The target is a TPM domain-containing protein from Pasteurellaceae.

Target sequence: MSKMARTTRSCLHLWYVVYHSFFLKWIVMSLFSRIPFDKKLIESAIARFEQESSAELRVYIERNLPESENLSCVDRALQIFMQLEMDKTQAHNGVLIYIAHKSHKCAVIGDLGIHQFVGDNFWQQQCQLMISYFKDDEYTQAVIAAIESIGKELAIHFPVKPDDKNELPNEVIING

Starting minibinder sequence: QESKEEEILKKLIEFLDNLGMFAVDWDGEGEESEEEGKPSTPEERRDQIEKRARKMLKLMLKQ

Computed backbone of the complex, before any changes:
């Protein structure tokens, strides 16, 4: 790894260049394998959401659905919903946006406190809204649009009170 | 043996029955797989919820 002969070093230099090309390709592939979502922008949208609604919204993003359990997107989102204790708010007002970016799947889950007032089509509408952005490679904007769409509807039915407590963290979780 | 796990399962079924949820694959415009297709009857819906609750229970028990 260390020694280079003079003229044979031209041949070793060529193999070194090829080796470094694979290393650089690995670095480039690692950068492109990053999840293309801006955590700070999404967290700002959640903060705005909470200024206008008593609902508790969280966003969970990962690279792929885990293959070890053969989970559907809904099953994985449900697992995350319960792991984050979003089913344990007092008003049953948790909302989860879940995205498996490389798997090209997303889900939205809302607890009974929200679902009973908005109905089944509401959640479908949020997913459809996000995929319209995903198809244009507008990943951060998709999530922000969904947060704002949910917030607009929930501000009507679940307005924030001056003494509302934030029961769930606003942190966006991005794994992978 | 059955009483504890069955109690958890009943709670999971009730929880899932009251949730709103939707998932989509943005490479396609169609429905989910047949396993996750929309139920056409109340009985089919209940069966899908029970199947999902049993899967969640198994995951909680770390299968």

All structures and changes in binding described here are predictions of a computational model, not measurements.

The first mutant of the binder, F22->G/D25->N, is neither favored nor disfavored by the calculation. Both positions lie in the binder's strand, where F22 makes a backbone hydrogen bond with target V108 and rests its ring against target W123, Q124 and C127. Glycine gives up the ring contacts but keeps the hydrogen bond, while N25 touches target K105 as the aspartate did. Backbone pairing may therefore matter more at position 22 than the side chain. The starting design remains the parent sequence.

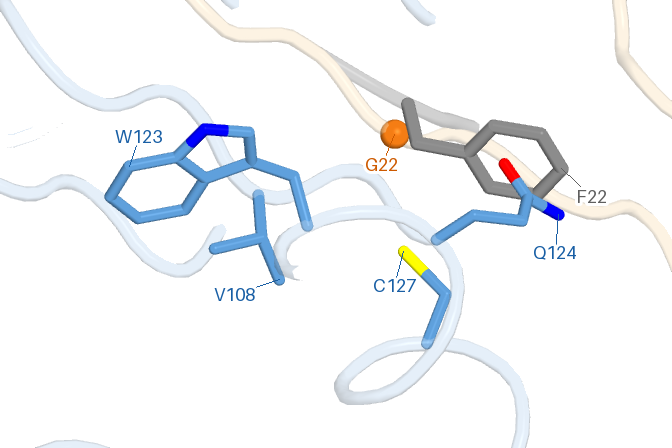
F22->G, with the old side chain in gray, the new residue in orange, and target V108, W123, Q124 and C127 in blue. Throughout, dashed lines are the polar contacts of just the one model drawn; the text counts only contacts that most of the models share.

The calculation is likewise indifferent to M21->Q/E36->M, and neither mutation is kept. In the binder's strand, M21 lies against a hydrophobic patch formed by target V74, L78 and I109, of which the more polar glutamine retains only V74. Binder E36, in a loop, just grazes target S72, and methionine there finds no lasting partner. Some packing on the patch can apparently be spared.

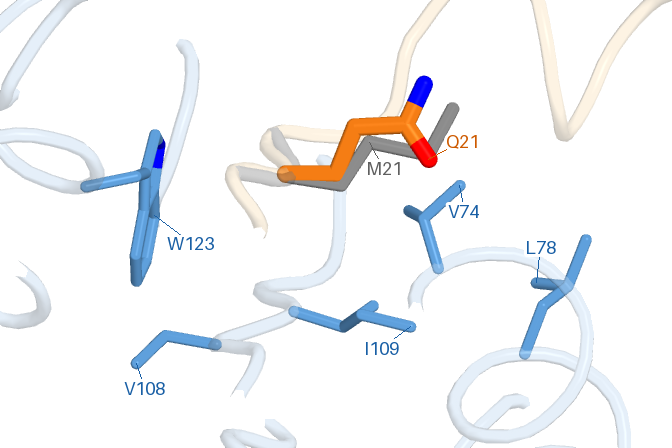
M21->Q, shown with target V74, L78, V108, I109 and W123.

F22->A/E36->Q leaves predicted binding about where it was, so the parent sequence stands. Alanine preserves the backbone hydrogen bond to target V108 and still reaches target W123 and Q124, though not C127. Binder Q36 has no stable contact with the target. As with glycine, losing the aromatic ring at position 22 carries no evident cost.

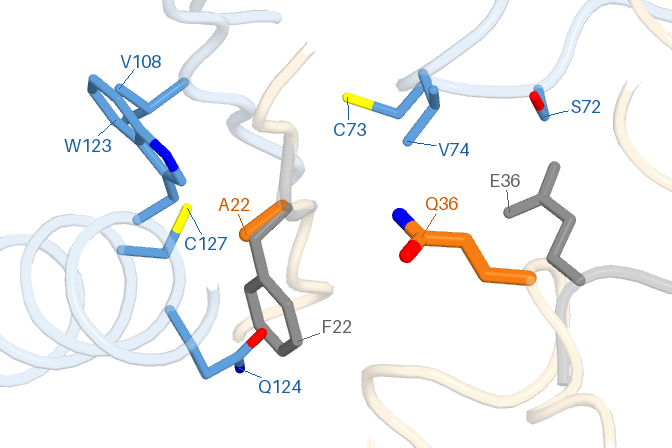
F22->A/E36->Q, with target S72, C73, V74, V108, W123, Q124 and C127.

In the binder's second helix, K55->R is neutral in the calculation and is not adopted. The lysine lies against target D75 and forms a salt bridge with it. Arginine keeps the salt bridge without the close packing, and nearby binder M56 gains contact with target L78. The result is consistent with one positive side chain substituting for another.

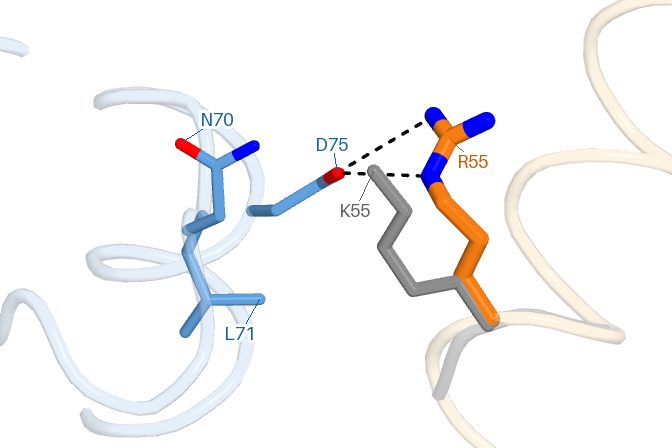
K55->R beside target N70, L71 and D75.

G20->V, at the start of the binder's strand, is disfavored by the calculation. The backbone hydrogen bond with target G110 survives, and valine adds contacts with target H115 and W123. Elsewhere, binder N18 trades packing against target L112 for a backbone hydrogen bond, binder L19 reaches target F81, and binder W26 loses a hydrogen bond to target H104. These mixed changes offer no clear explanation, although a branched side chain may fit poorly where glycine allows the backbone more freedom. Glycine is retained.

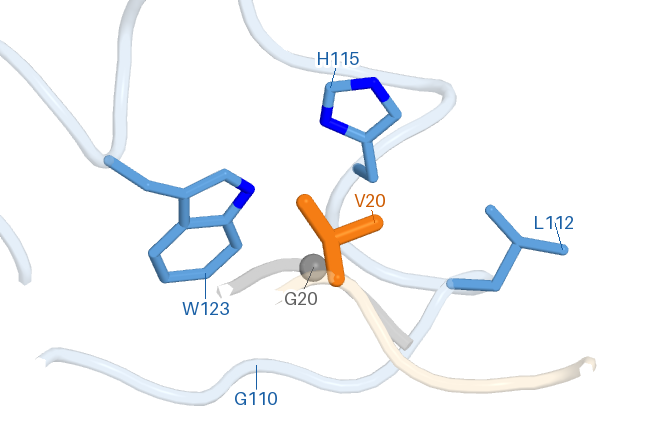
G20->V among target G110, L112, H115 and W123.

The calculation also disfavors W26->E/E36->L, which is discarded. Binder W26, in the loop just beyond the strand, contacts target I99, H101, H104, K105, C106, I131 and F134. Glutamate holds on to H104 alone, through packing and a backbone hydrogen bond, while binder L36 makes no persistent contact. Replacing a large ring with a charge in a partly hydrophobic site is the likelier cause, though this mutant does not separate its two mutations.

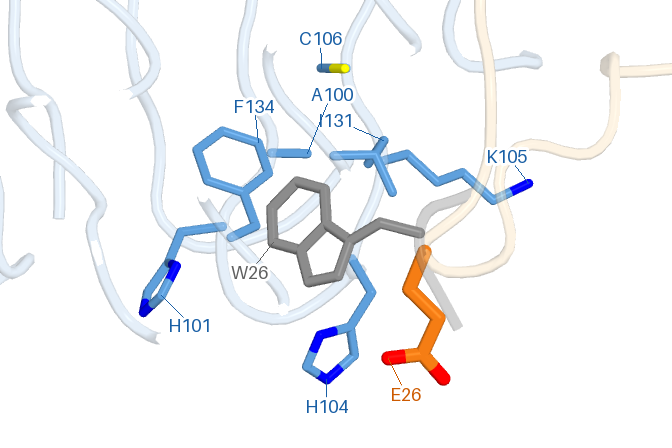
W26->E, with target A100, H101, H104, K105, C106, I131 and F134.

M56->Q, in the second helix, is favored by the calculation. The methionine touches target D75 and M82. Glutamine keeps the M82 contact, adds target L78 and forms a hydrogen bond to the backbone of D75, although binder K55 no longer packs against that aspartate. Similar in length to methionine but ending in an amide, glutamine plausibly suits a site where hydrophobic and polar groups meet. This mutant becomes the parent sequence.

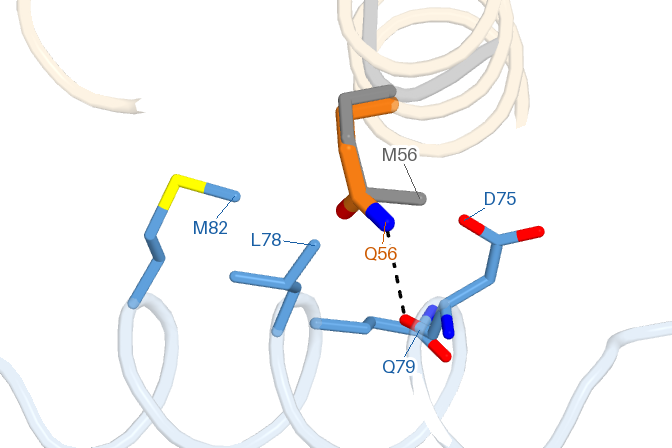
M56->Q against target D75, L78, Q79 and M82.

L19->R/Q56->M is strongly disfavored relative to the new parent sequence. Binder L19, in the loop leading into the strand, contacts target I109 and D111; arginine gains a salt bridge with D111 but loses I109. The restored methionine at position 56 touches target L78 and gives up both target M82 and the hydrogen bond to D75. Undoing the previous gain probably explains part of the decline, and its size suggests that a charge is also unwelcome at position 19, despite the salt bridge. Neither mutation is carried forward.

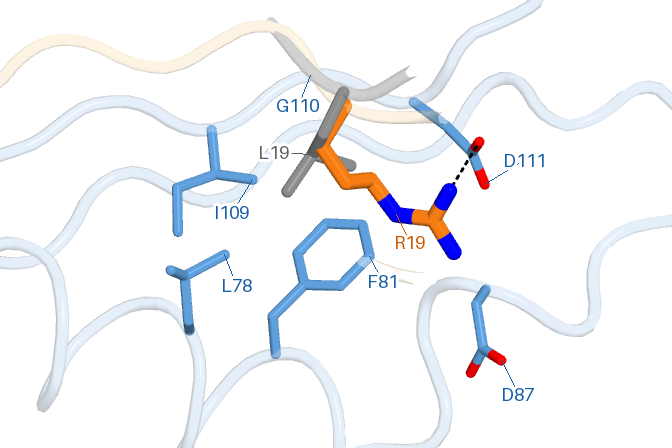
L19->R, shown with target L78, F81, D87, I109, G110 and D111.

With E36->D, the calculation registers no appreciable change. Neither acid at this loop position holds a steady contact with the target. The neighboring binder E35 comes to touch target S72 and hydrogen-bond to the backbone of target C73, but without a predicted benefit, and the parent sequence keeps E36.

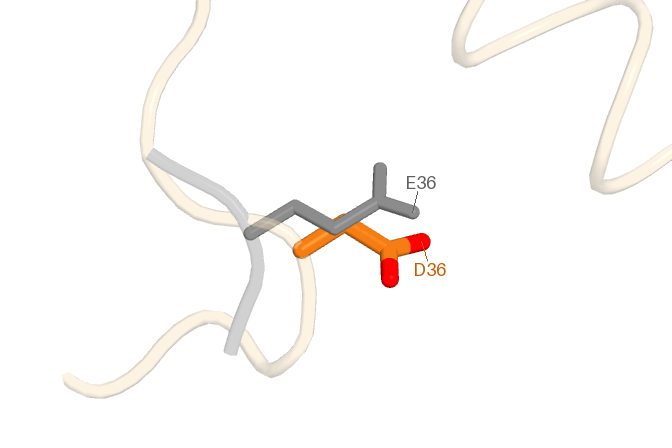
E36->D, with no target residue near enough to be drawn.

The calculation favors L16->I/K51->R, and both mutations join Q56 in the parent sequence. In the first helix, isoleucine rests on target L78 as leucine did. In the second, neither lysine nor arginine at position 51 engages the target consistently. Binder E35 gains contacts with target S72 and C73, including a hydrogen bond to the C73 backbone, but similar gains accompanied the neutral E36->D. The contacts thus do not explain the improvement, and neither mutation can be credited alone.

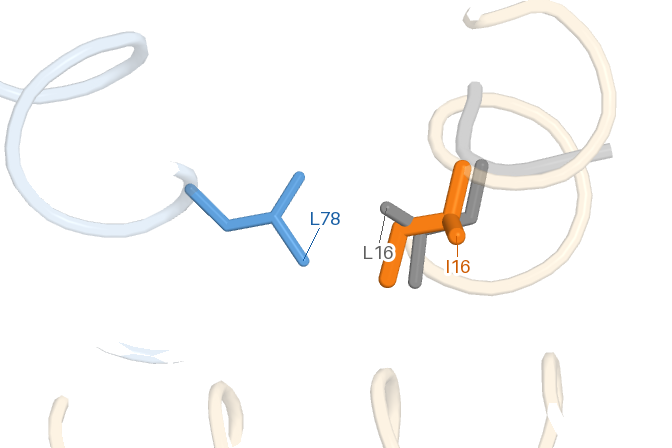
L16->I next to target L78.

D25->K/D27->S comes out level with this parent sequence in the calculation and is set aside. Binder position 25 stays against target K105 despite the reversal of charge. In the following loop, D27 packs and hydrogen-bonds with target H104, whereas serine merely brushes it. New contacts may compensate, among them a backbone hydrogen bond from binder W26 to target H104 and a salt bridge between binder E35 and target K105.

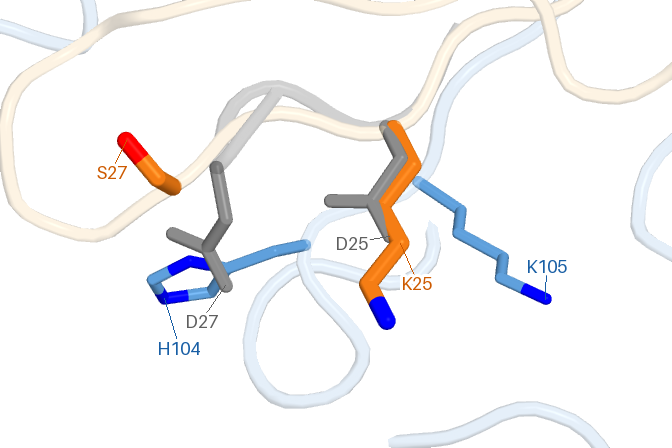
D25->K/D27->S beside target H104 and K105.

For F22->W/K62->Y, the calculation shows no preference, and the parent sequence is unchanged. Tryptophan reproduces the backbone bond to target V108 and the contacts with target W123, Q124 and C127, so its larger ring finds no new partner. Near the end of the second helix, tyrosine forfeits the salt bridge between binder K62 and target E69. Gains elsewhere, including a salt bridge from binder R51 to target D75, may offset that loss.

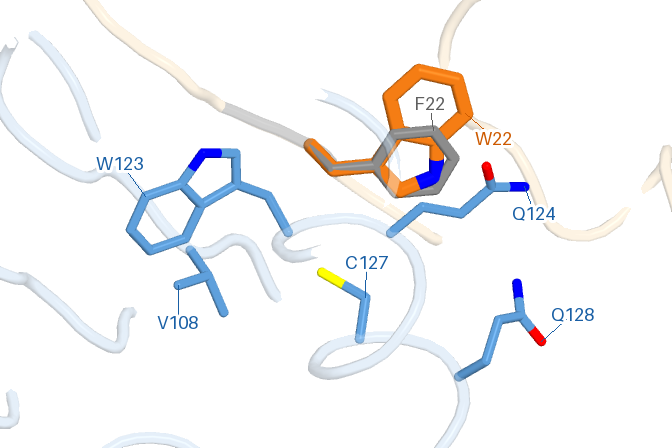
F22->W, with target V108, W123, Q124, C127 and Q128.

The single mutation W26->P is disfavored by the calculation and is not kept. Proline touches only target H104, abandoning the tryptophan's contacts with target I99, H101, K105, C106, I131 and F134. The hydrogen bonds to H104 also disappear, as might be expected of a residue with neither a backbone NH nor a side-chain donor. Position 26 itself therefore matters to predicted binding, probably through both packing and hydrogen bonding.

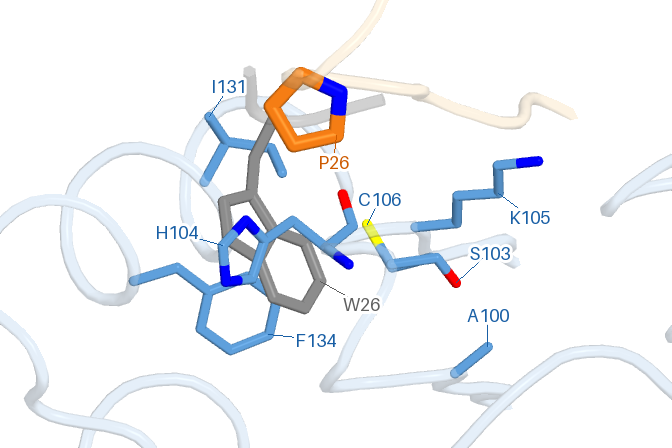
W26->P among target A100, S103, H104, K105, C106, I131 and F134.

M21->Y makes little difference to the calculation, and methionine stays. Tyrosine maintains the strand's contacts with target V74 and I109 but not L78, and binder A23 loses touch with V74. Taken with the earlier glutamine, this suggests that position 21 accepts quite different side chains without having to cover the whole hydrophobic patch.

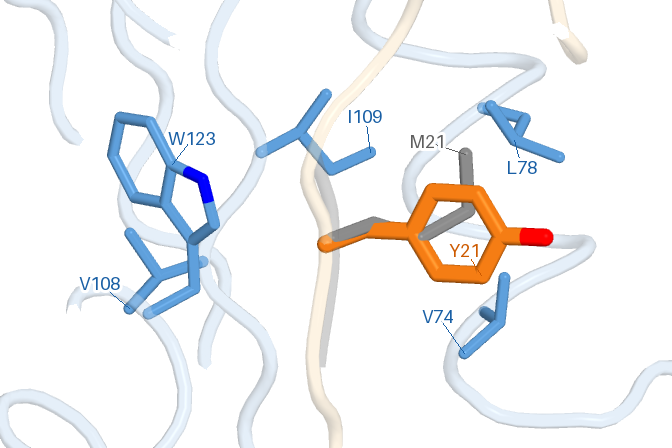
M21->Y, shown with target V74, L78, V108, I109 and W123.

Nor does D25->M shift the predicted binding appreciably. Methionine lies against target K105 just as aspartate does, while binder D27 loses its contacts with target H104, binder W26 gains a backbone hydrogen bond to that histidine, and binder E32 reaches target I131. A negative charge at position 25 appears unnecessary, even beside a lysine. The parent sequence is retained.

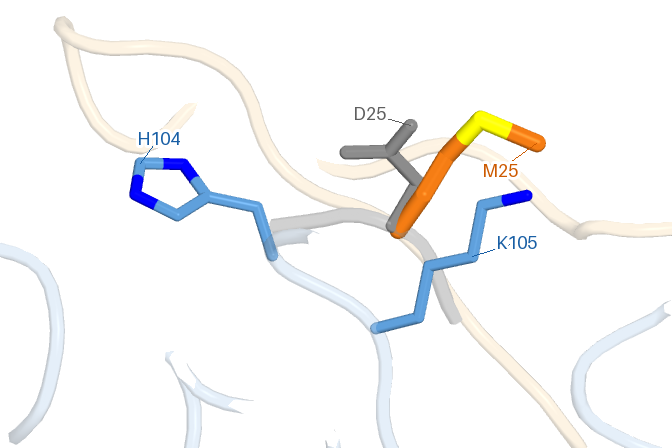
D25->M next to target H104 and K105.

F22->V/W26->P is disfavored by the calculation, leaving the parent sequence in place. Valine keeps the backbone bond to target V108 and the same packing partners as phenylalanine. Proline touches target H104 and I131, but lacks the tryptophan's hydrogen bonds and the rest of its packing. Because W26->P is disfavored on its own, it is probably sufficient to explain this result.

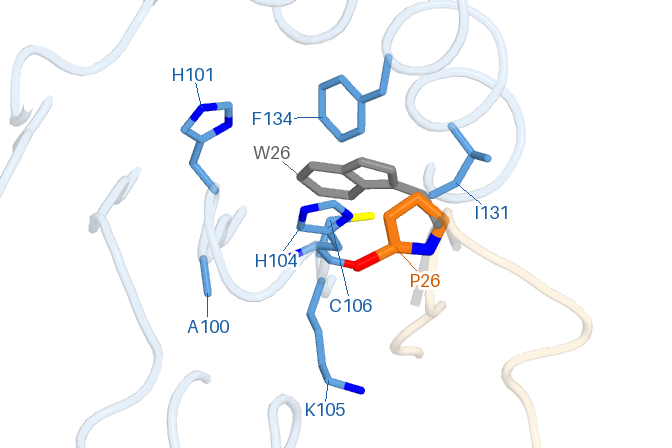
W26->P, with target A100, H101, H104, K105, C106, I131 and F134.

The calculation treats F22->N/Q56->N as roughly equivalent to the parent sequence, and it is not taken forward. Binder N22 preserves the pairing with target V108 and the contacts with target W123, Q124 and C127. The shorter amide at position 56 keeps target M82 but loses L78 and the hydrogen bond to the D75 backbone. Either that bond is dispensable, or other changes make up for it, such as new hydrogen bonds from binder E34 to target Q124 and Q128.

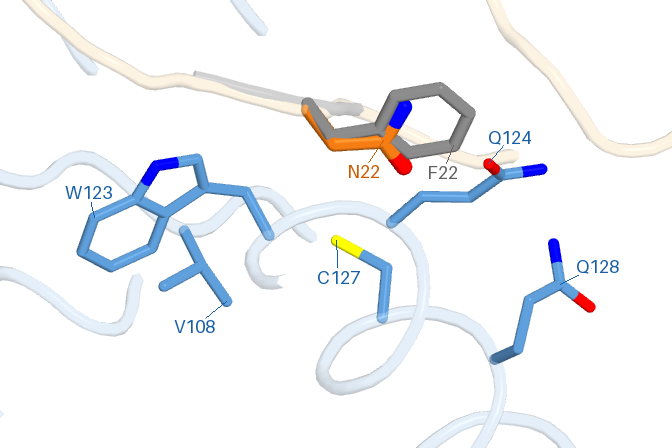
F22->N against target V108, W123, Q124, C127 and Q128.

D25->Q/W26->L is neither favored nor disfavored, so the parent sequence again stands. Binder Q25 remains against target K105. Leucine loses much of the tryptophan's packing, but keeps the backbone hydrogen bond with target H104 and the contact with target I131, and adds target K135. Binder E32 also reaches I131 and forms a salt bridge with K135. Unlike glutamate or proline, leucine offers both a hydrophobic side chain and an intact backbone bond, which may suffice with this help from the loop.

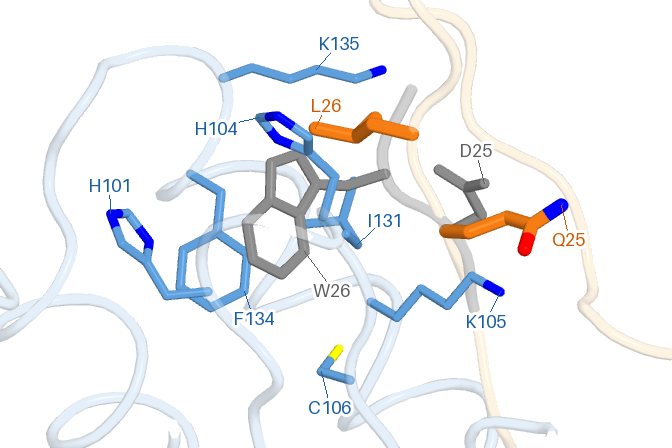
D25->Q/W26->L, with target H101, H104, K105, C106, I131, F134 and K135.

The calculation disfavors D25->W/Q56->V, and neither mutation is adopted. Tryptophan continues to touch target K105, while valine keeps target L78 but loses M82 and the hydrogen bond to the D75 backbone. Binder L12 also parts from target M82, and binder M21 from target V74 and L78, although the loop after the strand gains contacts. The tolerance of position 25 in other mutants points toward the short, branched valine as the cause, but a cost from the bulky tryptophan cannot be excluded.

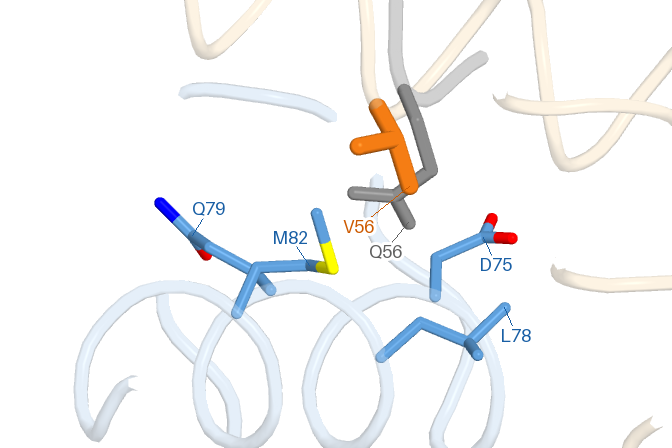
Q56->V beside target D75, L78, Q79 and M82.

The best design overall is L16->I/K51->R/M56->Q, which the calculation favors over the starting design and whose interface is predicted with confidence.

Final minibinder sequence: QESKEEEILKKLIEFIDNLGMFAVDWDGEGEESEEEGKPSTPEERRDQIERRARKQLKLMLKQ

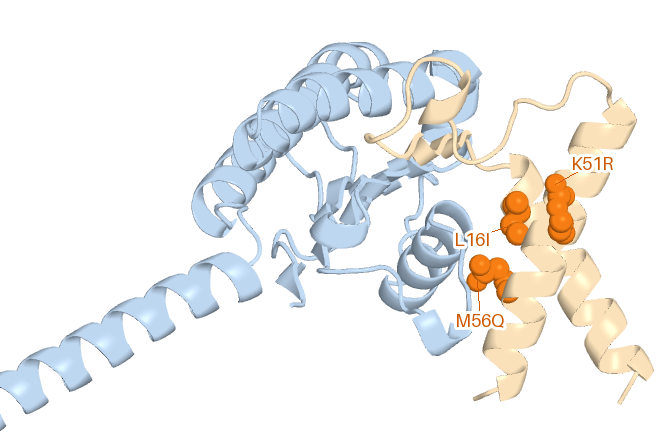
The whole final complex, with the target in pale blue, the binder in pale orange, and the side chains changed by L16->I/K51->R/M56->Q as orange spheres.

Against this target, the predictions favor a binder that pairs a strand with the target's own, through backbone hydrogen bonds from binder G20, F22, V24 and W26 to target G110, V108, C106 and H104, respectively. The ends of this segment are the sensitive parts. Position 20 is better as glycine than as valine. Position 26 appears to need a sizeable hydrophobic side chain that reaches target I131 while leaving the backbone free to pair: tryptophan serves, and leucine is tolerated alongside Q25. Between these ends, positions 21, 22 and 25 accept varied side chains without predicted gain, as does loop position 36, which hardly meets the target.

The predictions also favor helices that cover the target surface around L78, F81 and M82, with hydrophobic residues at binder positions 12, 15 and 16; I16 and R51 are favored as a pair. At position 56, where that surface meets target D75, an amide seems most suitable, with glutamine preferred to methionine and asparagine tolerated alongside N22. The changes to avoid are valine at position 20 and proline at position 26 and, on the less direct evidence of double mutants, glutamate at position 26, valine at position 56, and arginine in place of the binder's L19, which lies against target I109.